How does a protein get a grip on a surface where oily side chains lie scattered among charged ones? Our site, on bacterial holo-[acyl-carrier-protein] synthase, mixes phenylalanines with glutamates and arginines across helices and a connecting loop. Any polar group a binder covers there gives up water and needs something in return.

Here is the target: MRIIGLGIDLADIARVERVFAKYPRFAERCFTPHEREYAFRFAKPERRLAARFAGKEAVMKSMGTGWRRIRWQDVEITGGGKPTVRVYGTAKRRAEMLGVTGFEVTITHTDKDALVFAIALGEH

And here is the starting binder, a nanobody of 116 residues: QLQLVESGGGLVQAGGSLRLSCTASGSTYSMGWFRQGPGKEREFVAYINSDGSIKYYADSVKGRFTISRDNAKNTLYLQMNSLKSEDTAVYYCAAATSPDDEFNVWGKGTRVTVSS

This is the structural model for those sequences.
């Protein structure tokens, strides 16, 4: 295993809450059904959505790109304690171009922000 | 322990309407409706926060279903309009007992059957 790239992102939980409440289609455009289903199991789903939003950004950054070239729905972050990453479509094509075979992510929260660190991994 | 009891299920023709109720034995934080169709996994239907200011719907029911709550009665509702055969399922009420918990209390469910 070799490190191909690193990404980190910080998402404001209150801002995610306001956008999600005001623009219902935002969640449909940004999050997969599994990500939404997971978040709705919590009393404040915005905390989990903010973590997923930051996670998608961190994964894209770990591949040297961002939302302009990779669809939000094409990066899926699942699980709670040690999340897993799945890539599809635009994200999968980018990963293949770079020789990325997997990701490692870790998530932490404050009351205000979700922070995600992502490592893009390849084989030797 | 907090208990949730669903009611209002039944047989209804496609295109029809049904209102589900869920009575809680005490105060709750967020609440939700889930459903499990024959041979399928349980899926999310609708979410409502503690004061009802935030509501979310699964894509498959958006525009047809409305979640609401009456906190004075400790009761959650699901108004289901324009019912389709794919809405046939056992519907479960769920509640969170704190603001950061998963939905950790579940009702036993009420069956909804939509006939063509």
């Amino acid at each position: 295993m070799r490190i191909i790239g690193l990404g980190i992102d910080l998402a404001d939980i209150a801002r995610v809450e306001r956008v999600f409440a005001k623009y219902p289609r935002f969640a449909e455009r940004c999050f997969t059904p599994h990500e939404r289903e997971y978040a709705f199991r919590f009393a404040k789903p915005e905390r989990r959505l903010a973590a997923r939003f930051a996670g998608k950004e961190a994964v894209m950054k770990s591949m040297g790109t961002g939302w302009r070239r990779i669809r939000w729905q094409d990066v899926e972050i699942t699980g709670g304690g040690k999340p897993t990453v799945r890539v599809y479509g635009t994200a999968k094509r980018r990963a293949e171009m770079l020789g990325v075979t997997g990701f490692e992510v870790t998530i932490t929260h404050t009351d205000k922000d979700a922070l995600v660190f992502a490592i893009a991994l390849g084989e030797h | 322990q907090l208990q949730l009891v669903e009611s209002g299920g039944g047989l209804v023709q496609a295109g029809g309407s049904l209102r589900l109720s869920c009575t809680a034995s005490g105060s709750t934080y967020s609440m939700g409706w889930f459903r499990q169709g024959p041979g399928k996994e349980r899926e999310f239907v609708a979410y409502i926060n503690s004061d009802g200011s935030i509501k979310y719907y699964a894509d498959s029911v958006k525009g047809r279903f409305t979640i609401s709550r009456d906190n004075a009665k400790n009761t959650l509702y699901l108004q289901m309009n324009s019912l389709k055969s794919e809405d046939t399922a056992v519907y479960y009420c769920a509640a969170a007992t704190s603001p950061d918990d998963e939905f950790n209390v579940w009702g036993k469910g009420t069956r909804v059957t939509v006939s063509s």

Numbering runs sequentially along each chain, without an antibody scheme. Every structure is modeled, so take each effect on binding as a prediction rather than a measurement. Each mutant is compared with the parent sequence, the best design up to that point.

We begin with p.Ile54Val/p.Asp100Glu/p.Asp101Glu/p.Glu102Tyr, which the model says greatly weakens the interface. In the parent, binder Asp100 forms a salt bridge with target Arg47, and binder Asp101 pairs its backbone with that of target Ala43. Binder Ile54 and Glu102 rest on target Glu17 and Phe42. The mutant has no reliable placement, so we cannot tell which edit is responsible.

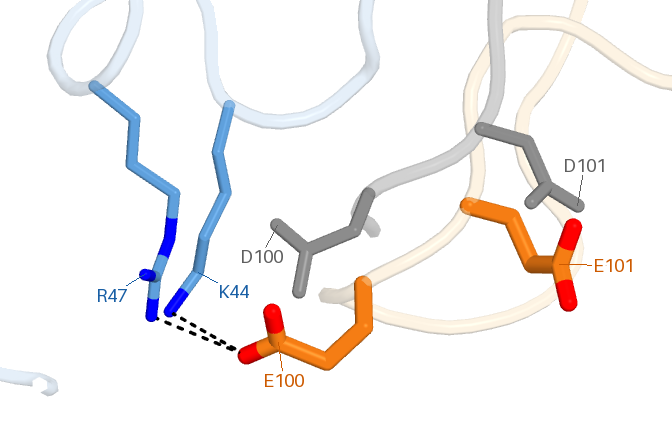
Edits p.Asp100Glu/p.Asp101Glu, with old side chains gray, new ones orange, and target Lys44 and Arg47 blue. In every panel, a dashed line is a polar contact in that particular model; some don't hold up in repeat predictions, and the text doesn't count them.

Built from the same parent, p.Ser53Thr/p.Ile54Thr is predicted to be the weaker binder. Binder position 53 makes no lasting contact either way. Ile54 leans on target Glu17, whereas the smaller threonine only grazes it. That loss may outweigh a new salt bridge between binder Glu102 and target Arg41.

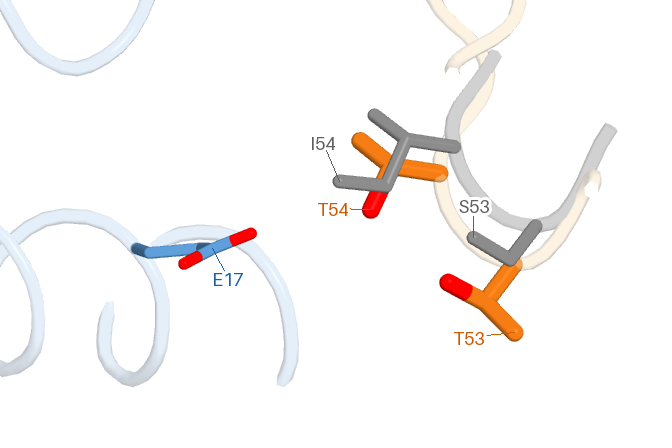
Edits p.Ser53Thr/p.Ile54Thr, shown with target Glu17.

In the model, p.Ser30Asn/p.Thr97Pro/p.Asp100Thr/p.Phe103Leu seems to hurt binding badly. Binder Ser30 normally hydrogen-bonds to the backbone of target Ala43, and binder Phe103 lies against target Phe40 and Arg41. Both change, the charge facing target Arg47 disappears, and proline may constrain the binder's loop. No dependable complex emerges to separate these effects.

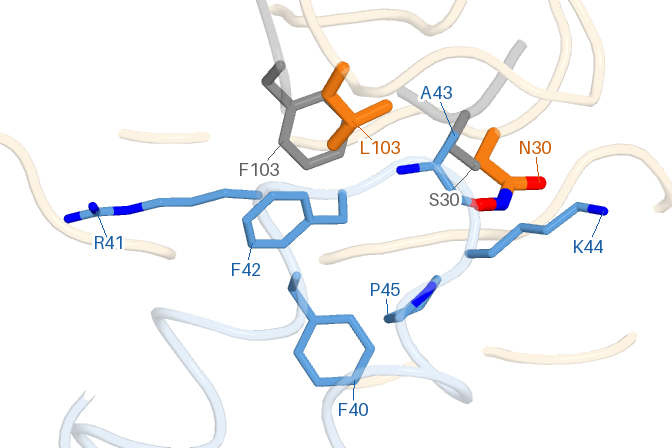
Edits p.Ser30Asn/p.Phe103Leu along target Phe40 through Pro45.

The mutant p.Tyr29Asn/p.Ile54Leu/p.Tyr56Leu/p.Asp101Leu is a large predicted loss for binding. The parent's Tyr56 sits against target Phe20 and Phe40. Leucine is oily too, but may be a poor substitute for a flat ring. With four edits and an uncertain docking, that remains an inference.

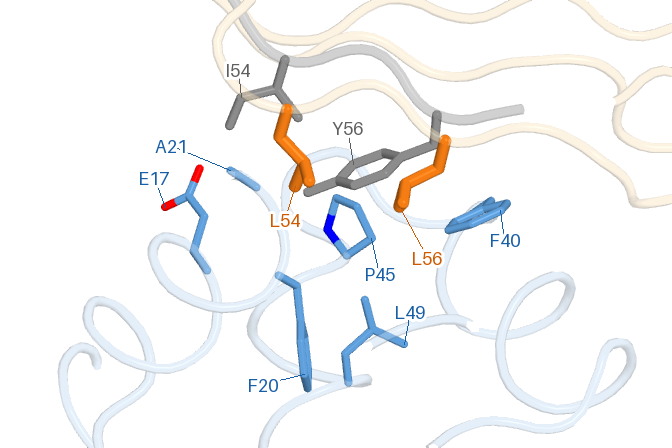
Edits p.Ile54Leu/p.Tyr56Leu near target Glu17, Phe20 and Phe40.

For p.Ser30Thr/p.Tyr56Met/p.Asp100Gln/p.Asp101Arg, the computed effect on binding is strongly unfavorable. The binder again loses the ring at 56, along with its salt bridge to target Arg47. Adding arginine near this positive stretch could bring repulsion, though the model offers no trustworthy arrangement to check.

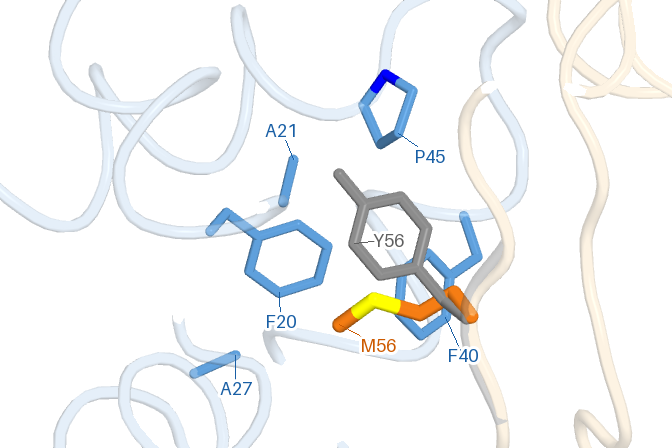
Edit p.Tyr56Met, overlaid on the parent's pose beside target Phe20, Phe40 and Pro45.

The model says p.Tyr56Val/p.Ser98Leu weakens the interface. Binder Ser98 only brushes target Ala43, so suspicion falls on position 56, where valine is probably too short to span target Phe20 and Phe40. The mutant's placement is unresolved, however, and the bulkier Leu98 could contribute.

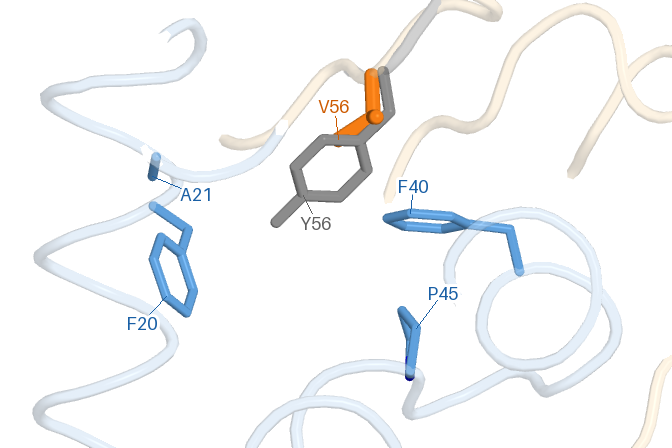
Edit p.Tyr56Val with target Phe20, Ala21, Phe40 and Pro45.

Still built from the starting sequence, p.Tyr47Asn/p.Asp51Ser/p.Ser53Thr/p.Ile54Thr is predicted to be the stronger binder. Binder Tyr47 covers target Phe40 and Pro45 and hydrogen-bonds to the Ala43 backbone. Asparagine keeps the Pro45 contact and bonds to the target backbone at both Phe42 and Ala43. Its compact amide can donate and accept hydrogen bonds, which suits an exposed loop.

Binder Thr54 now hydrogen-bonds to target Glu17, and binder Tyr56 to target Glu46, while positions 51 and 53 make no steady contact. The same two threonines fared worse on their own, so perhaps the smaller residue at 47 lets the binder settle differently. All four edits enter the parent sequence.

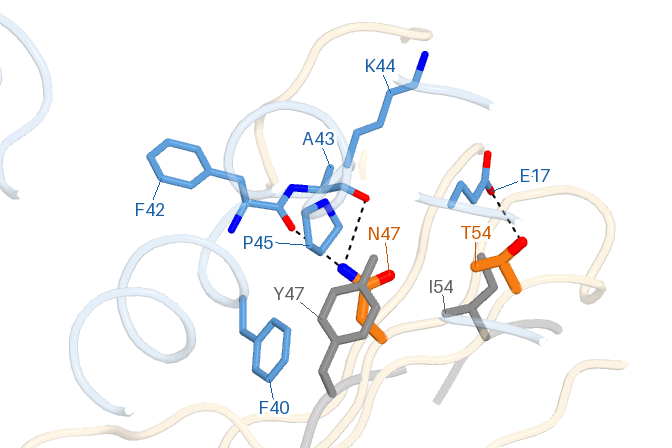
Edits p.Tyr47Asn/p.Ile54Thr with target Glu17, Phe42, Ala43 and Pro45.

Next, p.Tyr29Gly/p.Asp100Asn/p.Asp101Tyr seems to help predicted binding. Binder position 101 gives up a salt bridge to target Arg48 and a hydrogen bond to the Lys44 backbone, but keeps its backbone pairing with target Ala43. The tyrosine lies against target Lys44 and Arg47, whose long side chains plausibly make a good bed for a ring. Binder Gly29 and Asn100 make no persistent contact. We carry all three forward.

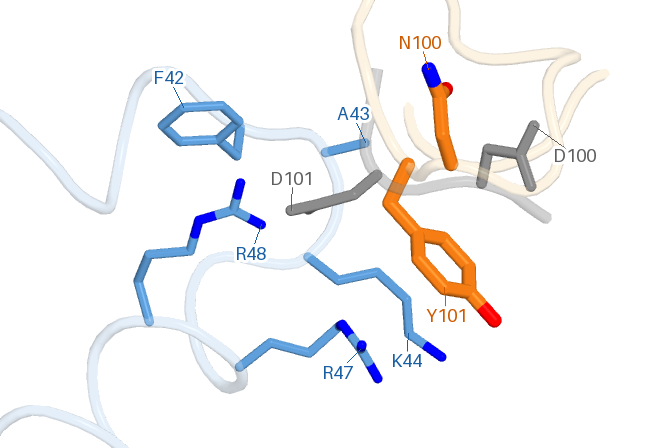
Edits p.Asp100Asn/p.Asp101Tyr near target Lys44, Arg47 and Arg48.

The pair p.Ser50Pro/p.Pro99Ser is a predicted gain for binding. Binder position 50 has no regular partner before or after, and Ser99 merely skims target Lys44. The contacts do not explain this result, although moving a proline could alter loop shape. Both edits join the parent sequence.

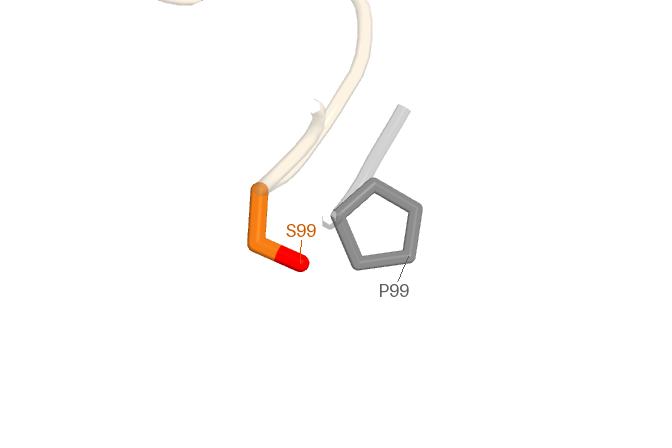
Edit p.Pro99Ser, with the old binder overlaid on the new pose and no target residue close enough to draw.

With p.Asn49Phe/p.Thr54Ala/p.Tyr56Arg/p.Tyr101Phe, the expected effect on binding is very unfavorable. All four original side chains belong to hydrogen-bonding residues: binder Asn49 and Thr54 engage target Glu17, Tyr56 engages target Glu46, and Tyr101 target Arg47. Disturbing them together may be why no convincing complex forms.

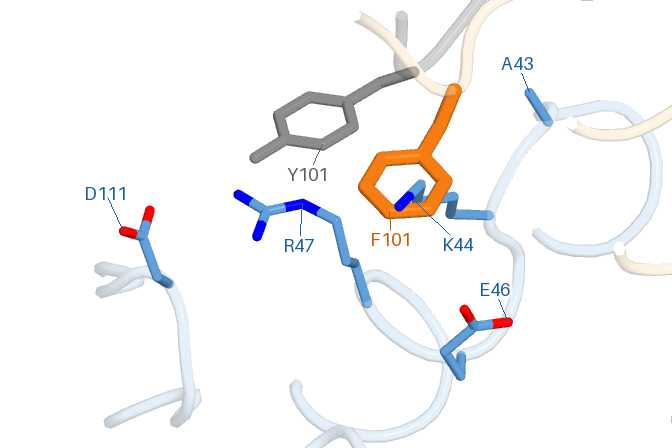
Edit p.Tyr101Phe, overlaid on the parent's pose near target Lys44 and Arg47.

According to the model, p.Asn47Leu/p.Asn49His/p.Phe103Met sharply weakens the interface. In the current parent, Asn47 bonds to the backbone of target Phe40 and Phe42. Leucine, similar in size but nonpolar, retains only the contact with target Pro45. Binder residue 49 switches from target Glu17 to Glu46, and Met103 trades the ring's packing for a backbone bond to target Arg41. The whole binder shifts.

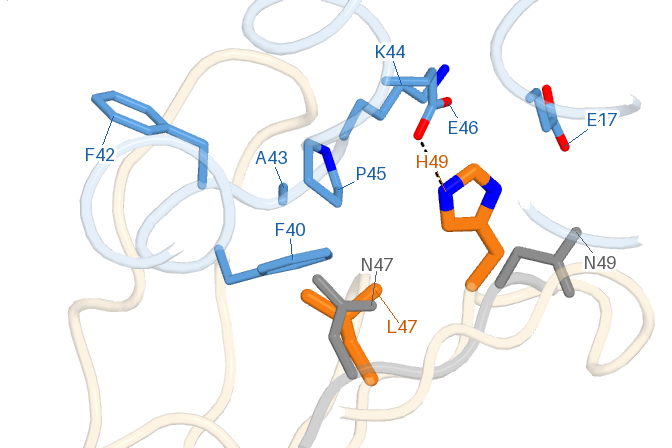
Edits p.Asn47Leu/p.Asn49His with target Glu17, Phe40, Phe42 and Glu46.

Made from that same parent, p.Asn47Tyr/p.Glu102Arg is predicted to bind far more weakly. The restored tyrosine recovers its original contacts, but binder Asn49 and Thr54 both lose their hydrogen bonds to target Glu17. Binder Arg102 still touches target Phe42 while bringing positive charge near target Arg48. Either bulk or repulsion could be costly.

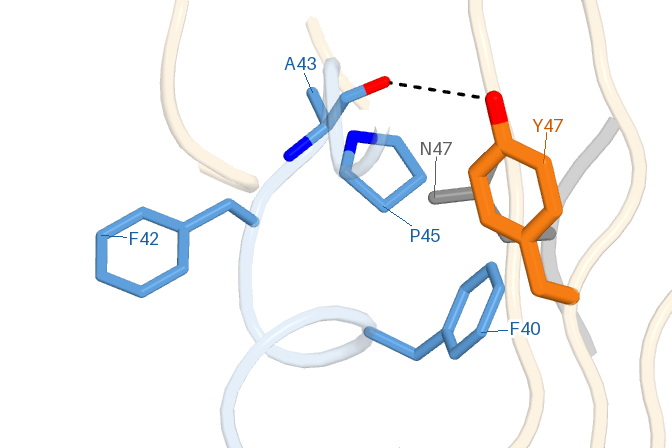
Edit p.Asn47Tyr against target Phe40, Phe42, Ala43 and Pro45.

The set p.Thr54Phe/p.Tyr56Ile/p.Tyr101Gln/p.Phe103Val appears to damage modeled binding severely. The binder docks differently, with Phe54 leaving target Glu17 for Ala27, Phe40 and Leu49, and Ile56 meeting target Arg36 and Phe40. Binder Gln101 and Val103 hardly reach the target. One new ring apparently cannot replace the three removed.

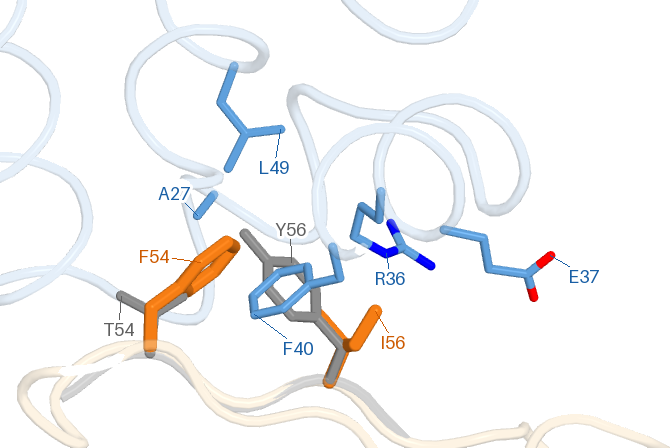
Edits p.Thr54Phe/p.Tyr56Ile, with the old binder overlaid on the new pose near target Arg36, Phe40 and Leu49.

The mutant p.Ser30Leu/p.Asn47Ile/p.Tyr101Ile is a heavy loss for predicted binding. In the parent, all three positions hydrogen-bond to the target backbone between Phe40 and Ala43. Hydrocarbon side chains offer that backbone no polar partner, which may explain why the binder finds no clear seat.

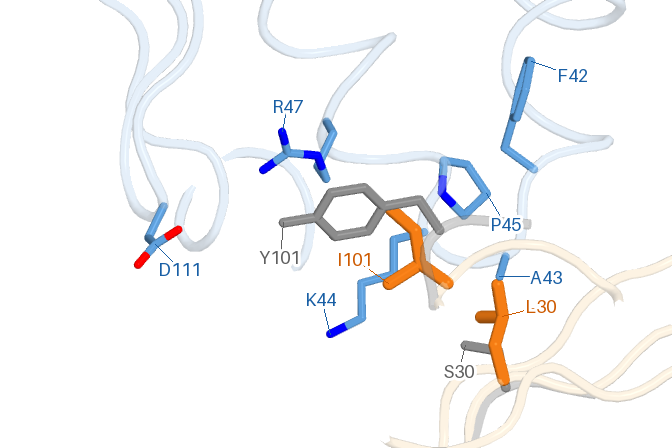
Edits p.Ser30Leu/p.Tyr101Ile, overlaid on the parent's pose by target Ala43, Lys44 and Arg47.

For p.Tyr56Phe/p.Tyr101Ile, the calculated effect on binding is highly unfavorable. This case is instructive because both positions keep their packing partners, and the backbone bond to target Ala43 survives. What disappears is their hydrogen bonding to target Glu46 and Arg47, plus the bond from binder Thr54 to target Glu17. The tyrosine hydroxyls therefore look valuable, though neither is tested alone.

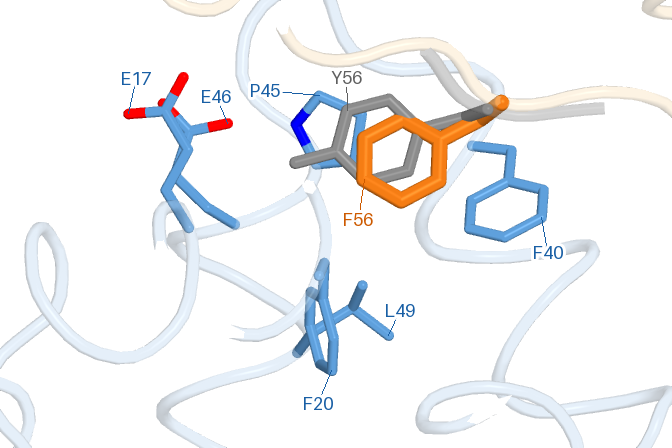
Edit p.Tyr56Phe among target Phe20, Phe40, Glu46 and Leu49.

The model has p.Asn47Val/p.Tyr56Phe/p.Tyr101Gln/p.Glu102Met weakening the interface drastically. The binder loses the amide that meets the target backbone, the hydroxyl that meets target Glu46, and the ring over target Lys44 and Arg47. Its position becomes too uncertain for us to read new contacts.

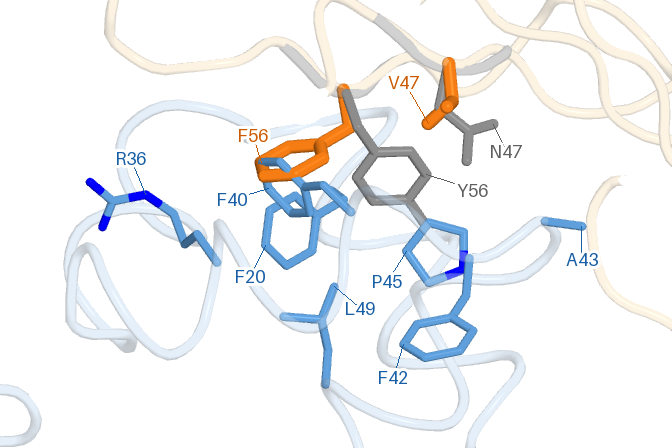
Edits p.Asn47Val/p.Tyr56Phe, overlaid on the parent's pose with target Phe20, Phe40 and Phe42.

Set against its parent, p.Thr53Asn/p.Thr54Val/p.Ser99Asp is the weaker binder by prediction. Binder positions 53 and 99 stay at the fringe. Valine has nearly threonine's shape and still touches target Glu17 and Ala21, but its side chain cannot hydrogen-bond. Binder Tyr56 also loses its bond to target Glu46, suggesting that these polar contacts support one another.

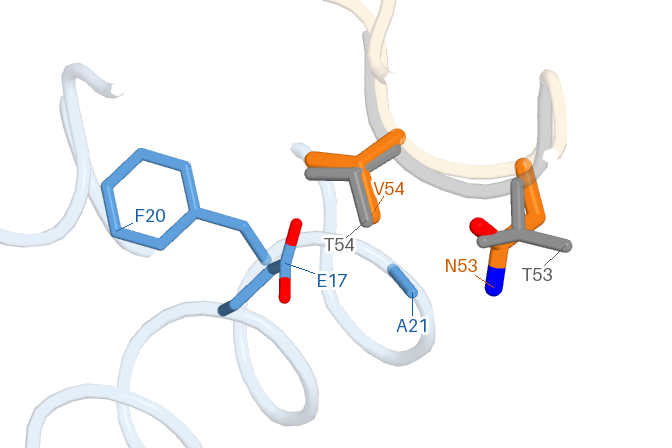
Edits p.Thr53Asn/p.Thr54Val beside target Glu17, Phe20 and Ala21.

With p.Asn47Tyr/p.Thr53Ser/p.Tyr101Asp/p.Glu102Arg, computed binding seems to suffer greatly. Binder Asp101 makes salt bridges to target Arg47 and Arg48, yet the ring's packing is gone. And as before when Tyr47 and Arg102 come together, binder Thr54 loses its bond to target Glu17. Matching charges evidently does not make up the difference.

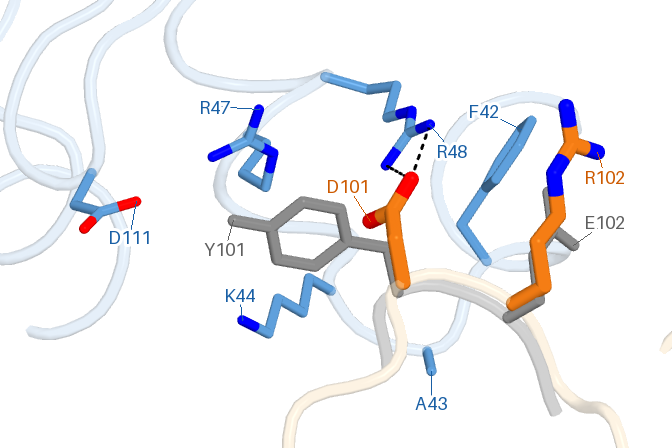
Edits p.Tyr101Asp/p.Glu102Arg near target Phe42, Arg47 and Arg48.

The best design, then, combines p.Tyr47Asn/p.Asp51Ser/p.Ser53Thr/p.Ile54Thr with p.Tyr29Gly/p.Asp100Asn/p.Asp101Tyr and p.Ser50Pro/p.Pro99Ser. Its interface is confidently modeled, and it is predicted to bind far better than the start.

Here is its sequence: QLQLVESGGGLVQAGGSLRLSCTASGSTGSMGWFRQGPGKEREFVANINPSGTTKYYADSVKGRFTISRDNAKNTLYLQMNSLKSEDTAVYYCAAATSSNYEFNVWGKGTRVTVSS

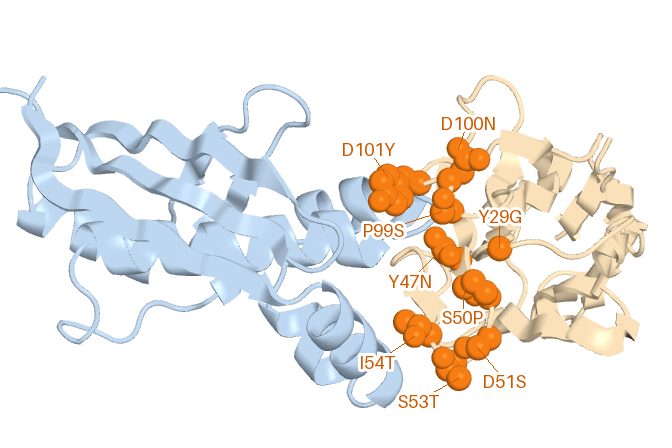
The whole final complex, target pale blue and binder pale orange, with side chains that differ from the start as orange spheres.

So what does this target want? The predictions favor small polar side chains facing its backbone from Phe40 to Ala43, supplied by binder Ser30 and Asn47, and hydrogen-bond donors facing target Glu17, supplied by binder Asn49 and Thr54. They favor tyrosines that both pack and bond: binder Tyr56 against target Phe20, Phe40, Pro45 and Leu49 while reaching Glu46, and binder Tyr101 along target Lys44 and Arg47. Around these, binder Phe34, Phe44 and Phe103 gather on target Arg41, while binder Asp59 and Lys62 pair with target Arg36 and Glu28.

Because the edits come in groups, advice on any one position is an inference. Still, the predictions disfavor bulky or oily replacements for binder Asn47, losing the hydroxyl at 54, replacing the aromatics at 56, 101 and 103, and adding positive charge near target Arg47 and Arg48. They favor covering this surface while giving its polar groups a partner.